Side chains at the interface of a minibinder and a bacterial acetyltransferase

The starting design was a 91-residue helical minibinder that rested its third and fourth helices, and the loop between them, against a bacterial GNAT family N-acetyltransferase.

Target sequence: MSRIIDYTDAHASDFKRINVEWLEKYQLLESHDIQMLDDPRGTIINTGGVIYLAEDNGAIIGSAALIHEHDGVYELAKMTVVPPWRGKGISKLLLEKCLDTARTLGAKKIILFSNDQLQTAIGLYEQYGFKHIHVTDSPFVTANVKMELVF

Starting binder sequence: MALSKEEQIRLIRRLIEGFEEVAEAHRRGESRESLERKGERVFERIKRESGLPERSFRRYRWFFKRLFRPNPANLKYFLGFLRLELANLLQ

In silico complex, binder last:
Amino acid sequence: MSRIIDYTDAHASDFKRINVEWLEKYQLLESHDIQMLDDPRGTIINTGGVIYLAEDNGAIIGSAALIHEHDGVYELAKMTVVPPWRGKGISKLLLEKCLDTARTLGAKKIILFSNDQLQTAIGLYEQYGFKHIHVTDSPFVTANVKMELVF
Amino acid sequence: MALSKEEQIRLIRRLIEGFEEVAEAHRRGESRESLERKGERVFERIKRESGLPERSFRRYRWFFKRLFRPNPANLKYFLGFLRLELANLLQ
Repeated sequence: MSRIIDYTDAHASDFKRINVEWLEKYQLLESHDIQMLDDPRGTIINTGGVIYLAEDNGAIIGSAALIHEHDGVYELAKMTVVPPWRGKGISKLLLEKCLDTARTLGAKKIILFSNDQLQTAIGLYEQYGFKHIHVTDSPFVTANVKMELVF
Repeated sequence: MALSKEEQIRLIRRLIEGFEEVAEAHRRGESRESLERKGERVFERIKRESGLPERSFRRYRWFFKRLFRPNPANLKYFLGFLRLELANLLQ
């Protein structure tokens, strides 16, 4: 049975692997992703964010992160479930955990950047109330979708 | 309007040089406020000297602010980002 767990430093290689796999597959991997995935503790956790993992029988099969931007604004990023585990509601569990955490942290809103190749993920975000907003002057070369959820 | 590869290399090398100076100031104990101003001045100096439009700097300003504001020690990650960008262009 799959469950959502907190990131620990022992998970660093698994967290990197599962995210590099999909980012490379869709040609979305950028230099900032490499910096983040090489040191999730320093770049996400120690800056006020959180990382959740999906775990099944000791295997790490999914992730989602909240990255603190500023003053109550968080970015949802690094959302993935490895292919054999898709279609089982795991992305929903990861997203729900991130939303609950954002509420506990007092977040004003969550933003995300995505790509229109990732329609299943975009559909999930729409189901949870995220609204499309203009992608103007995106800092990410590969992002052509931007969404937000205001609390 | 995209910069040529050579223009991008020159821009990134100038950014690396400037932000190495900001990182040195951080190691010497300068305040967060002083370091943020120094970082902004690096962008402004290069923009003035190069004649490049603001859109050429927006991405780098965004990553600087995102990494620096939570913790000035994250300047090392911003420099890492710039160095990876440069390495990719030199390939």

On helix 3, the binder's Trp62 and Phe63 lay against the target's Pro139 and Phe140, while Arg58, Arg59 and Arg66 paired with acidic target residues. On helix 4, Tyr77, Phe81, Leu84 and Glu85 covered the target's largely helical stretch from Ser31 to Thr43.

All structures and changes in binding described here were computed, and none was measured. Each mutant was made from, and compared with, the best design so far, called the reference.

The first mutant, p.Arg59Tyr, replaced a helix 3 arginine that formed a salt bridge with the target's Glu30, leaned on Pro139 and hydrogen-bonded to its backbone. Against the reference, it lost heavily on predicted affinity. No reliable bound arrangement emerged. Tyrosine cannot supply a positive charge, so losing the pairing with Glu30 was a likely cause.

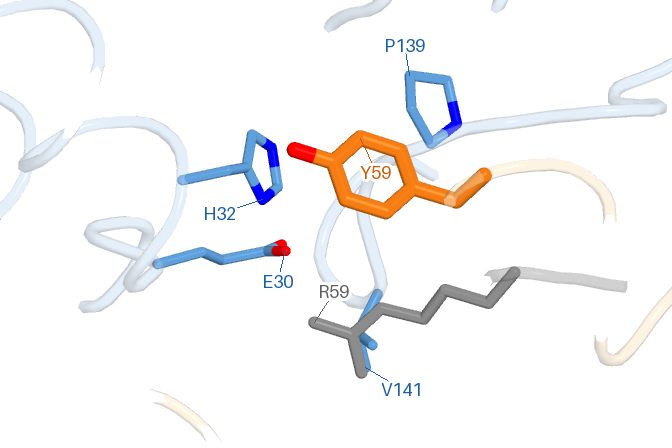
The p.Arg59Tyr substitution, with the old side chain in gray, the new one in orange, and target residues Glu30, His32, Pro139 and Val141 in blue. These views use one predicted model apiece and draw its polar contacts as dashes; a bond that most other predictions lack is treated as absent in the text.

On helix 4, p.Phe81His changed a ring that rested on the target's Ser31 and His32. The predicted interaction suffered greatly, and the mutant could not be placed with confidence. Histidine is smaller and more polar than phenylalanine, which suggested that this patch needed nonpolar cover more than a ring as such.

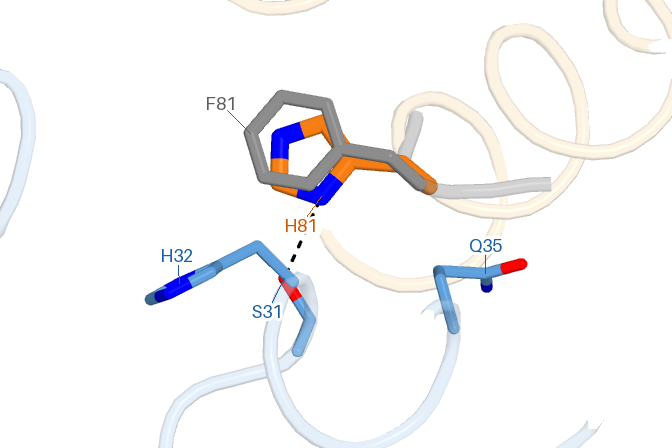
The p.Phe81His substitution beside target residues Ser31, His32 and Gln35.

The next mutant combined p.Arg59Asn with p.Trp62Val. The arginine had engaged the target's Glu30 and Pro139, and the tryptophan its Glu69, Pro139 and Phe140. The reference was predicted to remain by far the better binder. The mutant's position on the target was uncertain. Shortening both side chains probably cost charge pairing and buried surface, but their separate effects could not be told apart.

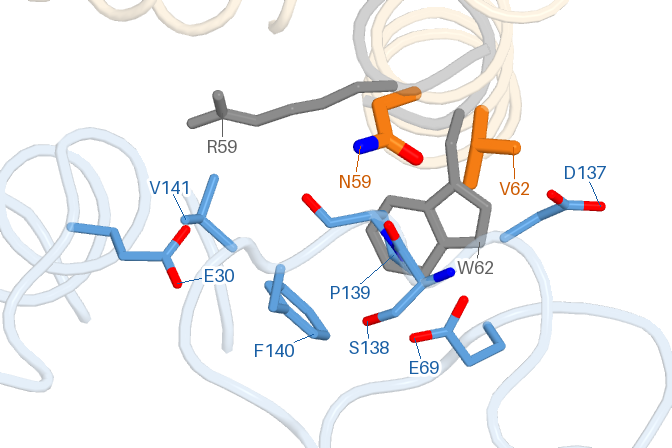
The p.Arg59Asn and p.Trp62Val mutant laid onto the reference pose, with target residues Glu30, Glu69 and Asp137 through Val141.

Further along helix 3, p.Leu67Phe replaced a leucine that had no consistent contact with the target. The complex was predicted to form much more readily, and this mutant became the reference. The new ring reached the target's Gln35, plausibly filling space that leucine had left open. The gain came although binder residues Arg58, Arg66 and Leu84 lost their packing against the target's Asp137, Ile67 and Gln35, respectively.

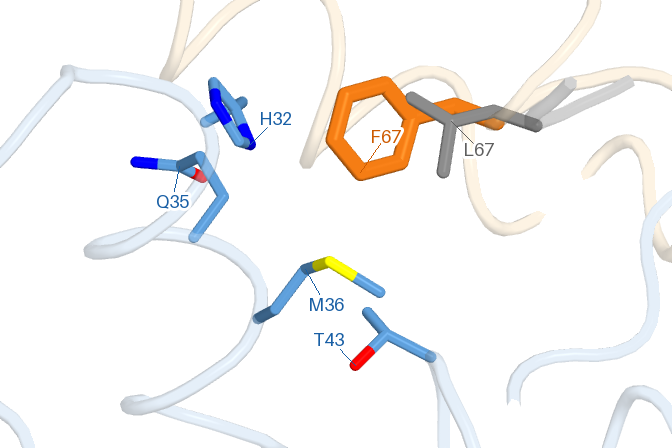
The p.Leu67Phe substitution with target residues His32, Gln35, Met36 and Thr43.

The substitution p.Gly80Arg put a long, charged side chain on helix 4, where glycine had only grazed the target's Gln35. In predicted affinity, the mutant fell far short of the reference. The arginine merely brushed Gln35 and Asp39. Some contacts appeared elsewhere, but the binder's Tyr77 lost its hydrogen bond and packing with the target's Asp39, and Phe63 came away from the target's Pro139. The added bulk seemed to have shifted the interface while contributing little itself.

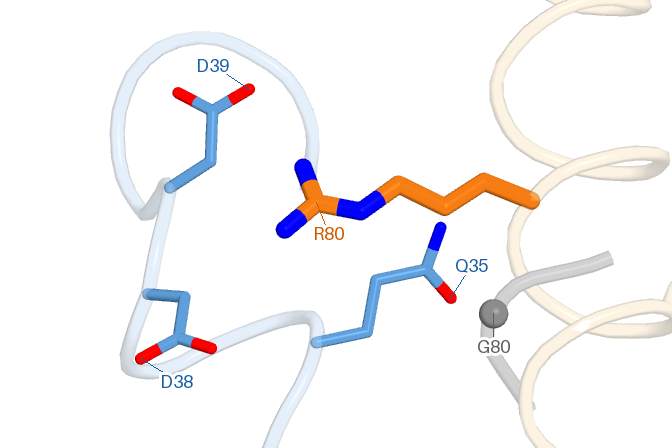
The p.Gly80Arg substitution near target residues Gln35, Asp38 and Asp39.

One turn along, p.Leu84Arg replaced a leucine lying against the target's Ser31 and Ile34. The modelled interaction suffered. Yet the arginine kept those contacts and added a salt bridge to the target's Asp38, while the binder's Asn88 gained a hydrogen bond to Ser31. The contacts did not explain the loss, although drawing a charge out of water can cost more than a salt bridge repays.

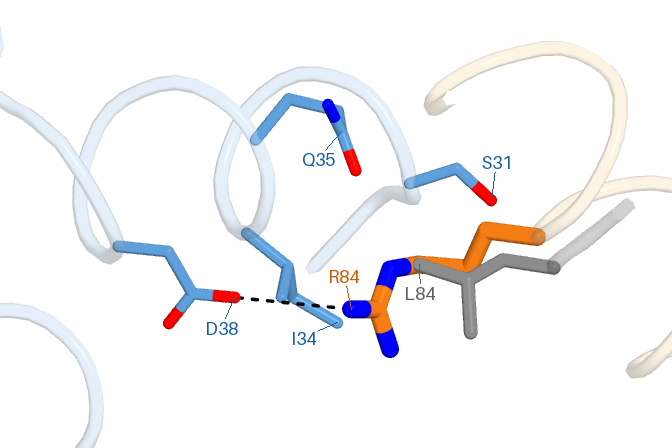
The p.Leu84Arg substitution with target residues Ser31, Ile34, Gln35 and Asp38.

In p.Phe63His, the altered residue was the helix 3 ring that sat among the target's His32, Pro139 and Phe140. The substitution left the reference much the stronger predicted binder, and no dependable complex was obtained. Phenylalanine had spanned a target helix and a nonpolar target loop, a job for which a polar ring was probably ill suited.

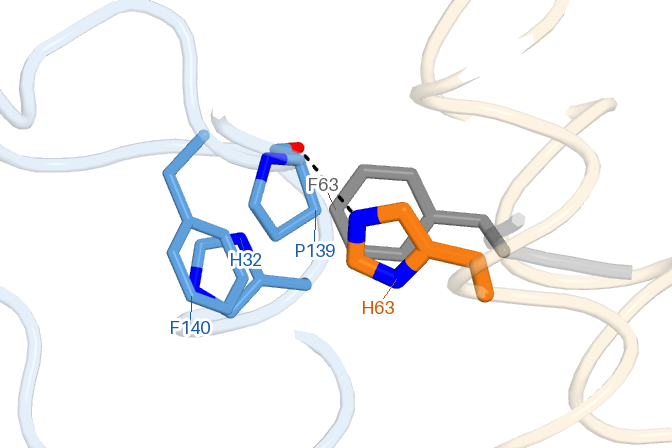
The p.Phe63His substitution among target residues His32, Pro139 and Phe140.

In the loop between helices 3 and 4, p.Pro70His replaced a proline that touched the target's Thr47. The complex was expected to form more readily, and the substitution was carried forward. Histidine still touched Thr47, but also lay against the target's His68 and hydrogen-bonded to the backbone of His68 and Glu69. The binder's neighboring Arg69 now engaged Glu69 through packing, a salt bridge and a hydrogen bond to its backbone. A side chain able to form hydrogen bonds, as proline's cannot, probably helped fasten the loop to this target strand.

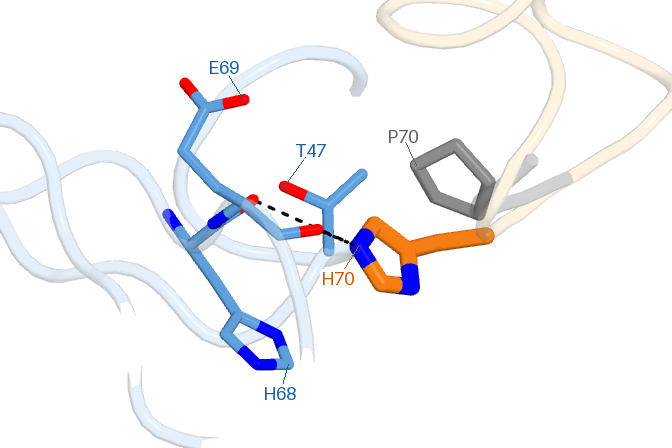
The p.Pro70His substitution beside target residues Thr47, His68 and Glu69.

On helix 2, p.Glu36Lys reversed the charge of a residue with no lasting target contact. The mutant roughly tied with the reference on predicted affinity and was not kept. Lysine found no partner either, so the charge here appeared to matter little.

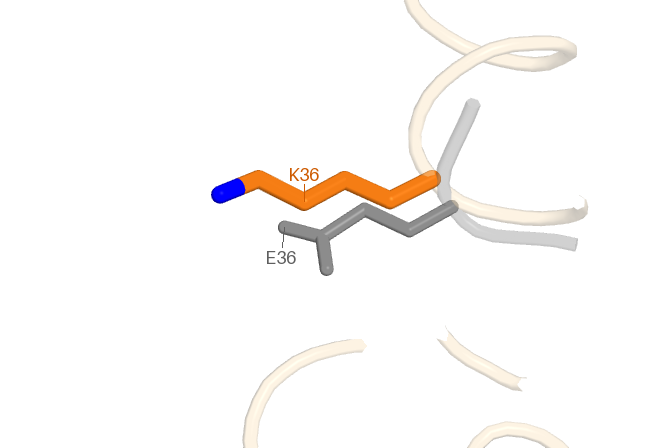
The p.Glu36Lys substitution, with no target residue close enough to draw.

With p.Phe63Lys, a flexible, charged chain replaced the ring that contacted the target's His32, Pro139 and Phe140. The computed interaction suffered badly, and the binder had no convincing placement. Together with the histidine mutant, this suggested that the site favored a large nonpolar side chain.

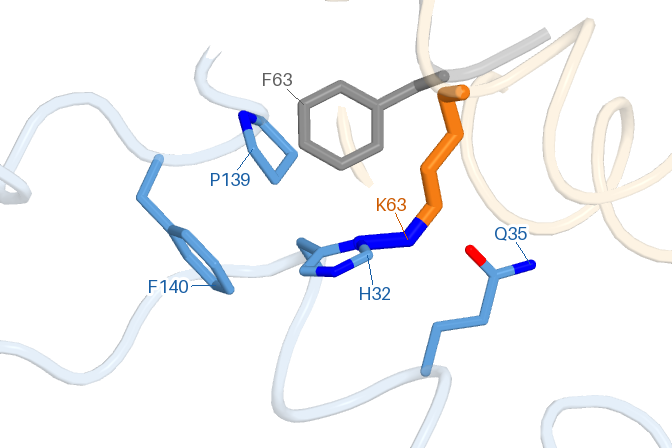
The p.Phe63Lys substitution with target residues His32, Gln35, Pro139 and Phe140.

Another mutant paired p.Ser56Thr with p.His70Lys. The serine, on helix 3, had no regular target contact, whereas the binder's His70 met the target's Thr47, His68 and Glu69. With both changes made, the reference remained the better predicted binder. Neither new residue held onto the target, and the binder's Arg69 lost its hydrogen bond to the backbone of Glu69 and its packing against the target's own His70. Removal of the binder's histidine was the likelier cause, though it was not tested alone.

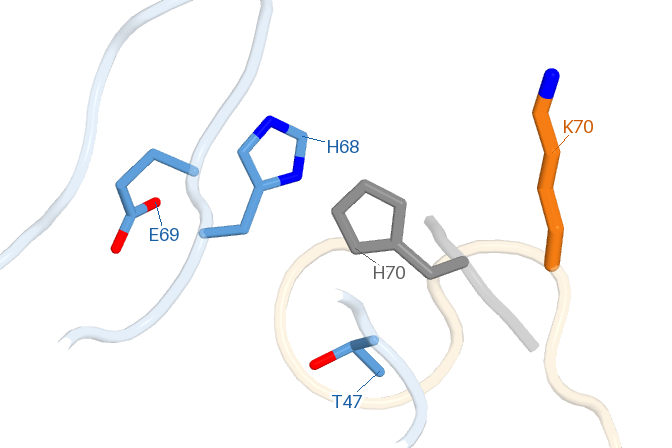
The p.His70Lys substitution near target residues Thr47, His68 and Glu69.

The substitution p.Arg59Asp reversed the charge of the residue that paired with the target's Glu30 and held Pro139. The complex was predicted to form far less readily, and its geometry was unresolved. Aspartate might have repelled Glu30, but every mutant lacking Arg59 had fared very poorly, so losing arginine's reach and positive charge was the simpler inference.

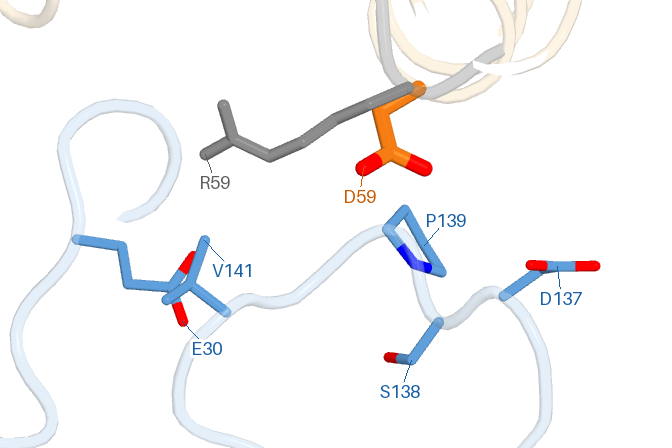
The p.Arg59Asp mutant laid onto the reference pose, with target residues Glu30, Asp137, Ser138, Pro139 and Val141.

Next door, p.Arg58His replaced an arginine that lay against the target's Asp137 and formed a salt bridge with it. Predicted affinity was about level with that of the reference, which was retained. Histidine stayed against Asp137 and hydrogen-bonded to its backbone. Either that bond compensated, or the salt bridge had contributed little.

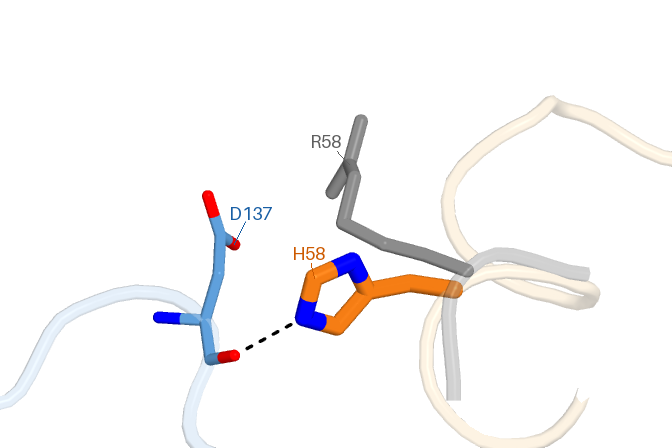
The p.Arg58His substitution beside target residue Asp137.

The substitutions p.His26Tyr and p.Arg69Tyr came together. The binder's His26, on helix 1, made no persistent contact, while Arg69, at the end of helix 3, engaged the target's Glu69 and His70. The predicted interaction benefited, and both substitutions entered the reference. Neither tyrosine settled against the target, but the binder's Asn71 gained a hydrogen bond to the backbone of the target's Gly42. The loop may have seated differently, but the contacts did not clearly explain the gain, and neither substitution could be credited alone.

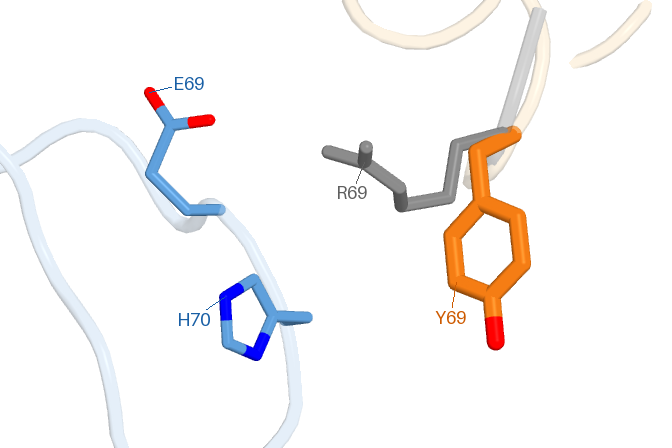
The p.Arg69Tyr substitution with target residues Glu69 and His70.

A further mutant joined p.Arg32His to p.Phe67Trp. The binder's Arg32, on helix 2, had no stable target contact, while Phe67 by now nestled among the target's His32, Gln35, Met36 and Thr43. The reference was predicted to outperform this mutant and was kept. The new histidine found no partner, and tryptophan retained only Thr43. Despite some new contacts elsewhere, the binder's Asn71 and Asn74 lost their hydrogen bonds to the target's Gly42, and Arg66 its packing on the target's Ile67. Tryptophan may have been too bulky for the site, although its effect was not isolated.

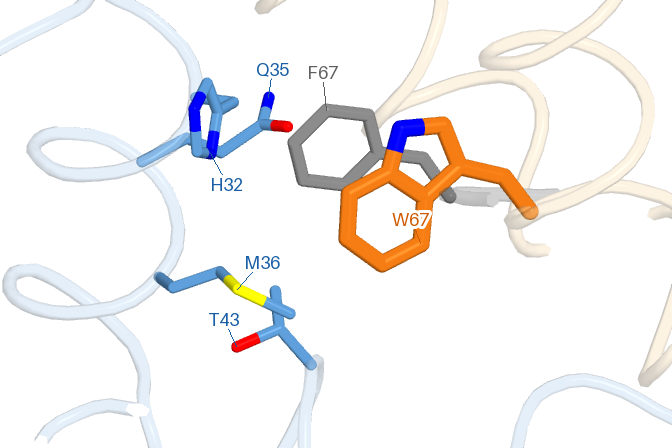
The p.Phe67Trp substitution among target residues His32, Gln35, Met36 and Thr43.

The best design overall carried p.His26Tyr, p.Leu67Phe, p.Arg69Tyr and p.Pro70His. It was predicted to bind far better than the starting design, with a confidently modelled interface.

Final binder sequence: MALSKEEQIRLIRRLIEGFEEVAEAYRRGESRESLERKGERVFERIKRESGLPERSFRRYRWFFKRFFYHNPANLKYFLGFLRLELANLLQ

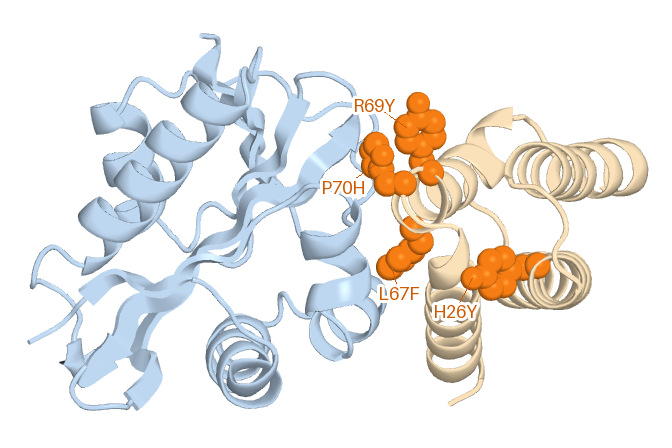
The whole final complex, with the target in pale blue, the binder in pale orange and the side chains that differ from the start as orange spheres.

The predictions favored a binder with an aromatic center: Phe63 against the target's His32, Pro139 and Phe140, Phe67 against the surface around Gln35, and Phe81 over Ser31 and His32. The binder's Trp62 adjoined this center, though it was never changed alone. Around it, they favored the long, positive Arg59 facing the target's Glu30, a hydrogen-bonding histidine at binder position 70 beside the target's strand, and leucine over arginine at 84. Binder residues Arg66, Tyr77 and Glu85 supplied further polar contacts but went untested, and the tyrosines at 26 and 69 were supported only as a pair. Positions 36 and 58 tolerated the substitutions tried. The changes to avoid, by these predictions, were polar replacements at 63 or 81, loss of Arg59, a bulky charged residue in place of Gly80 and, less certainly, lysine at 70 or a ring larger than phenylalanine at 67.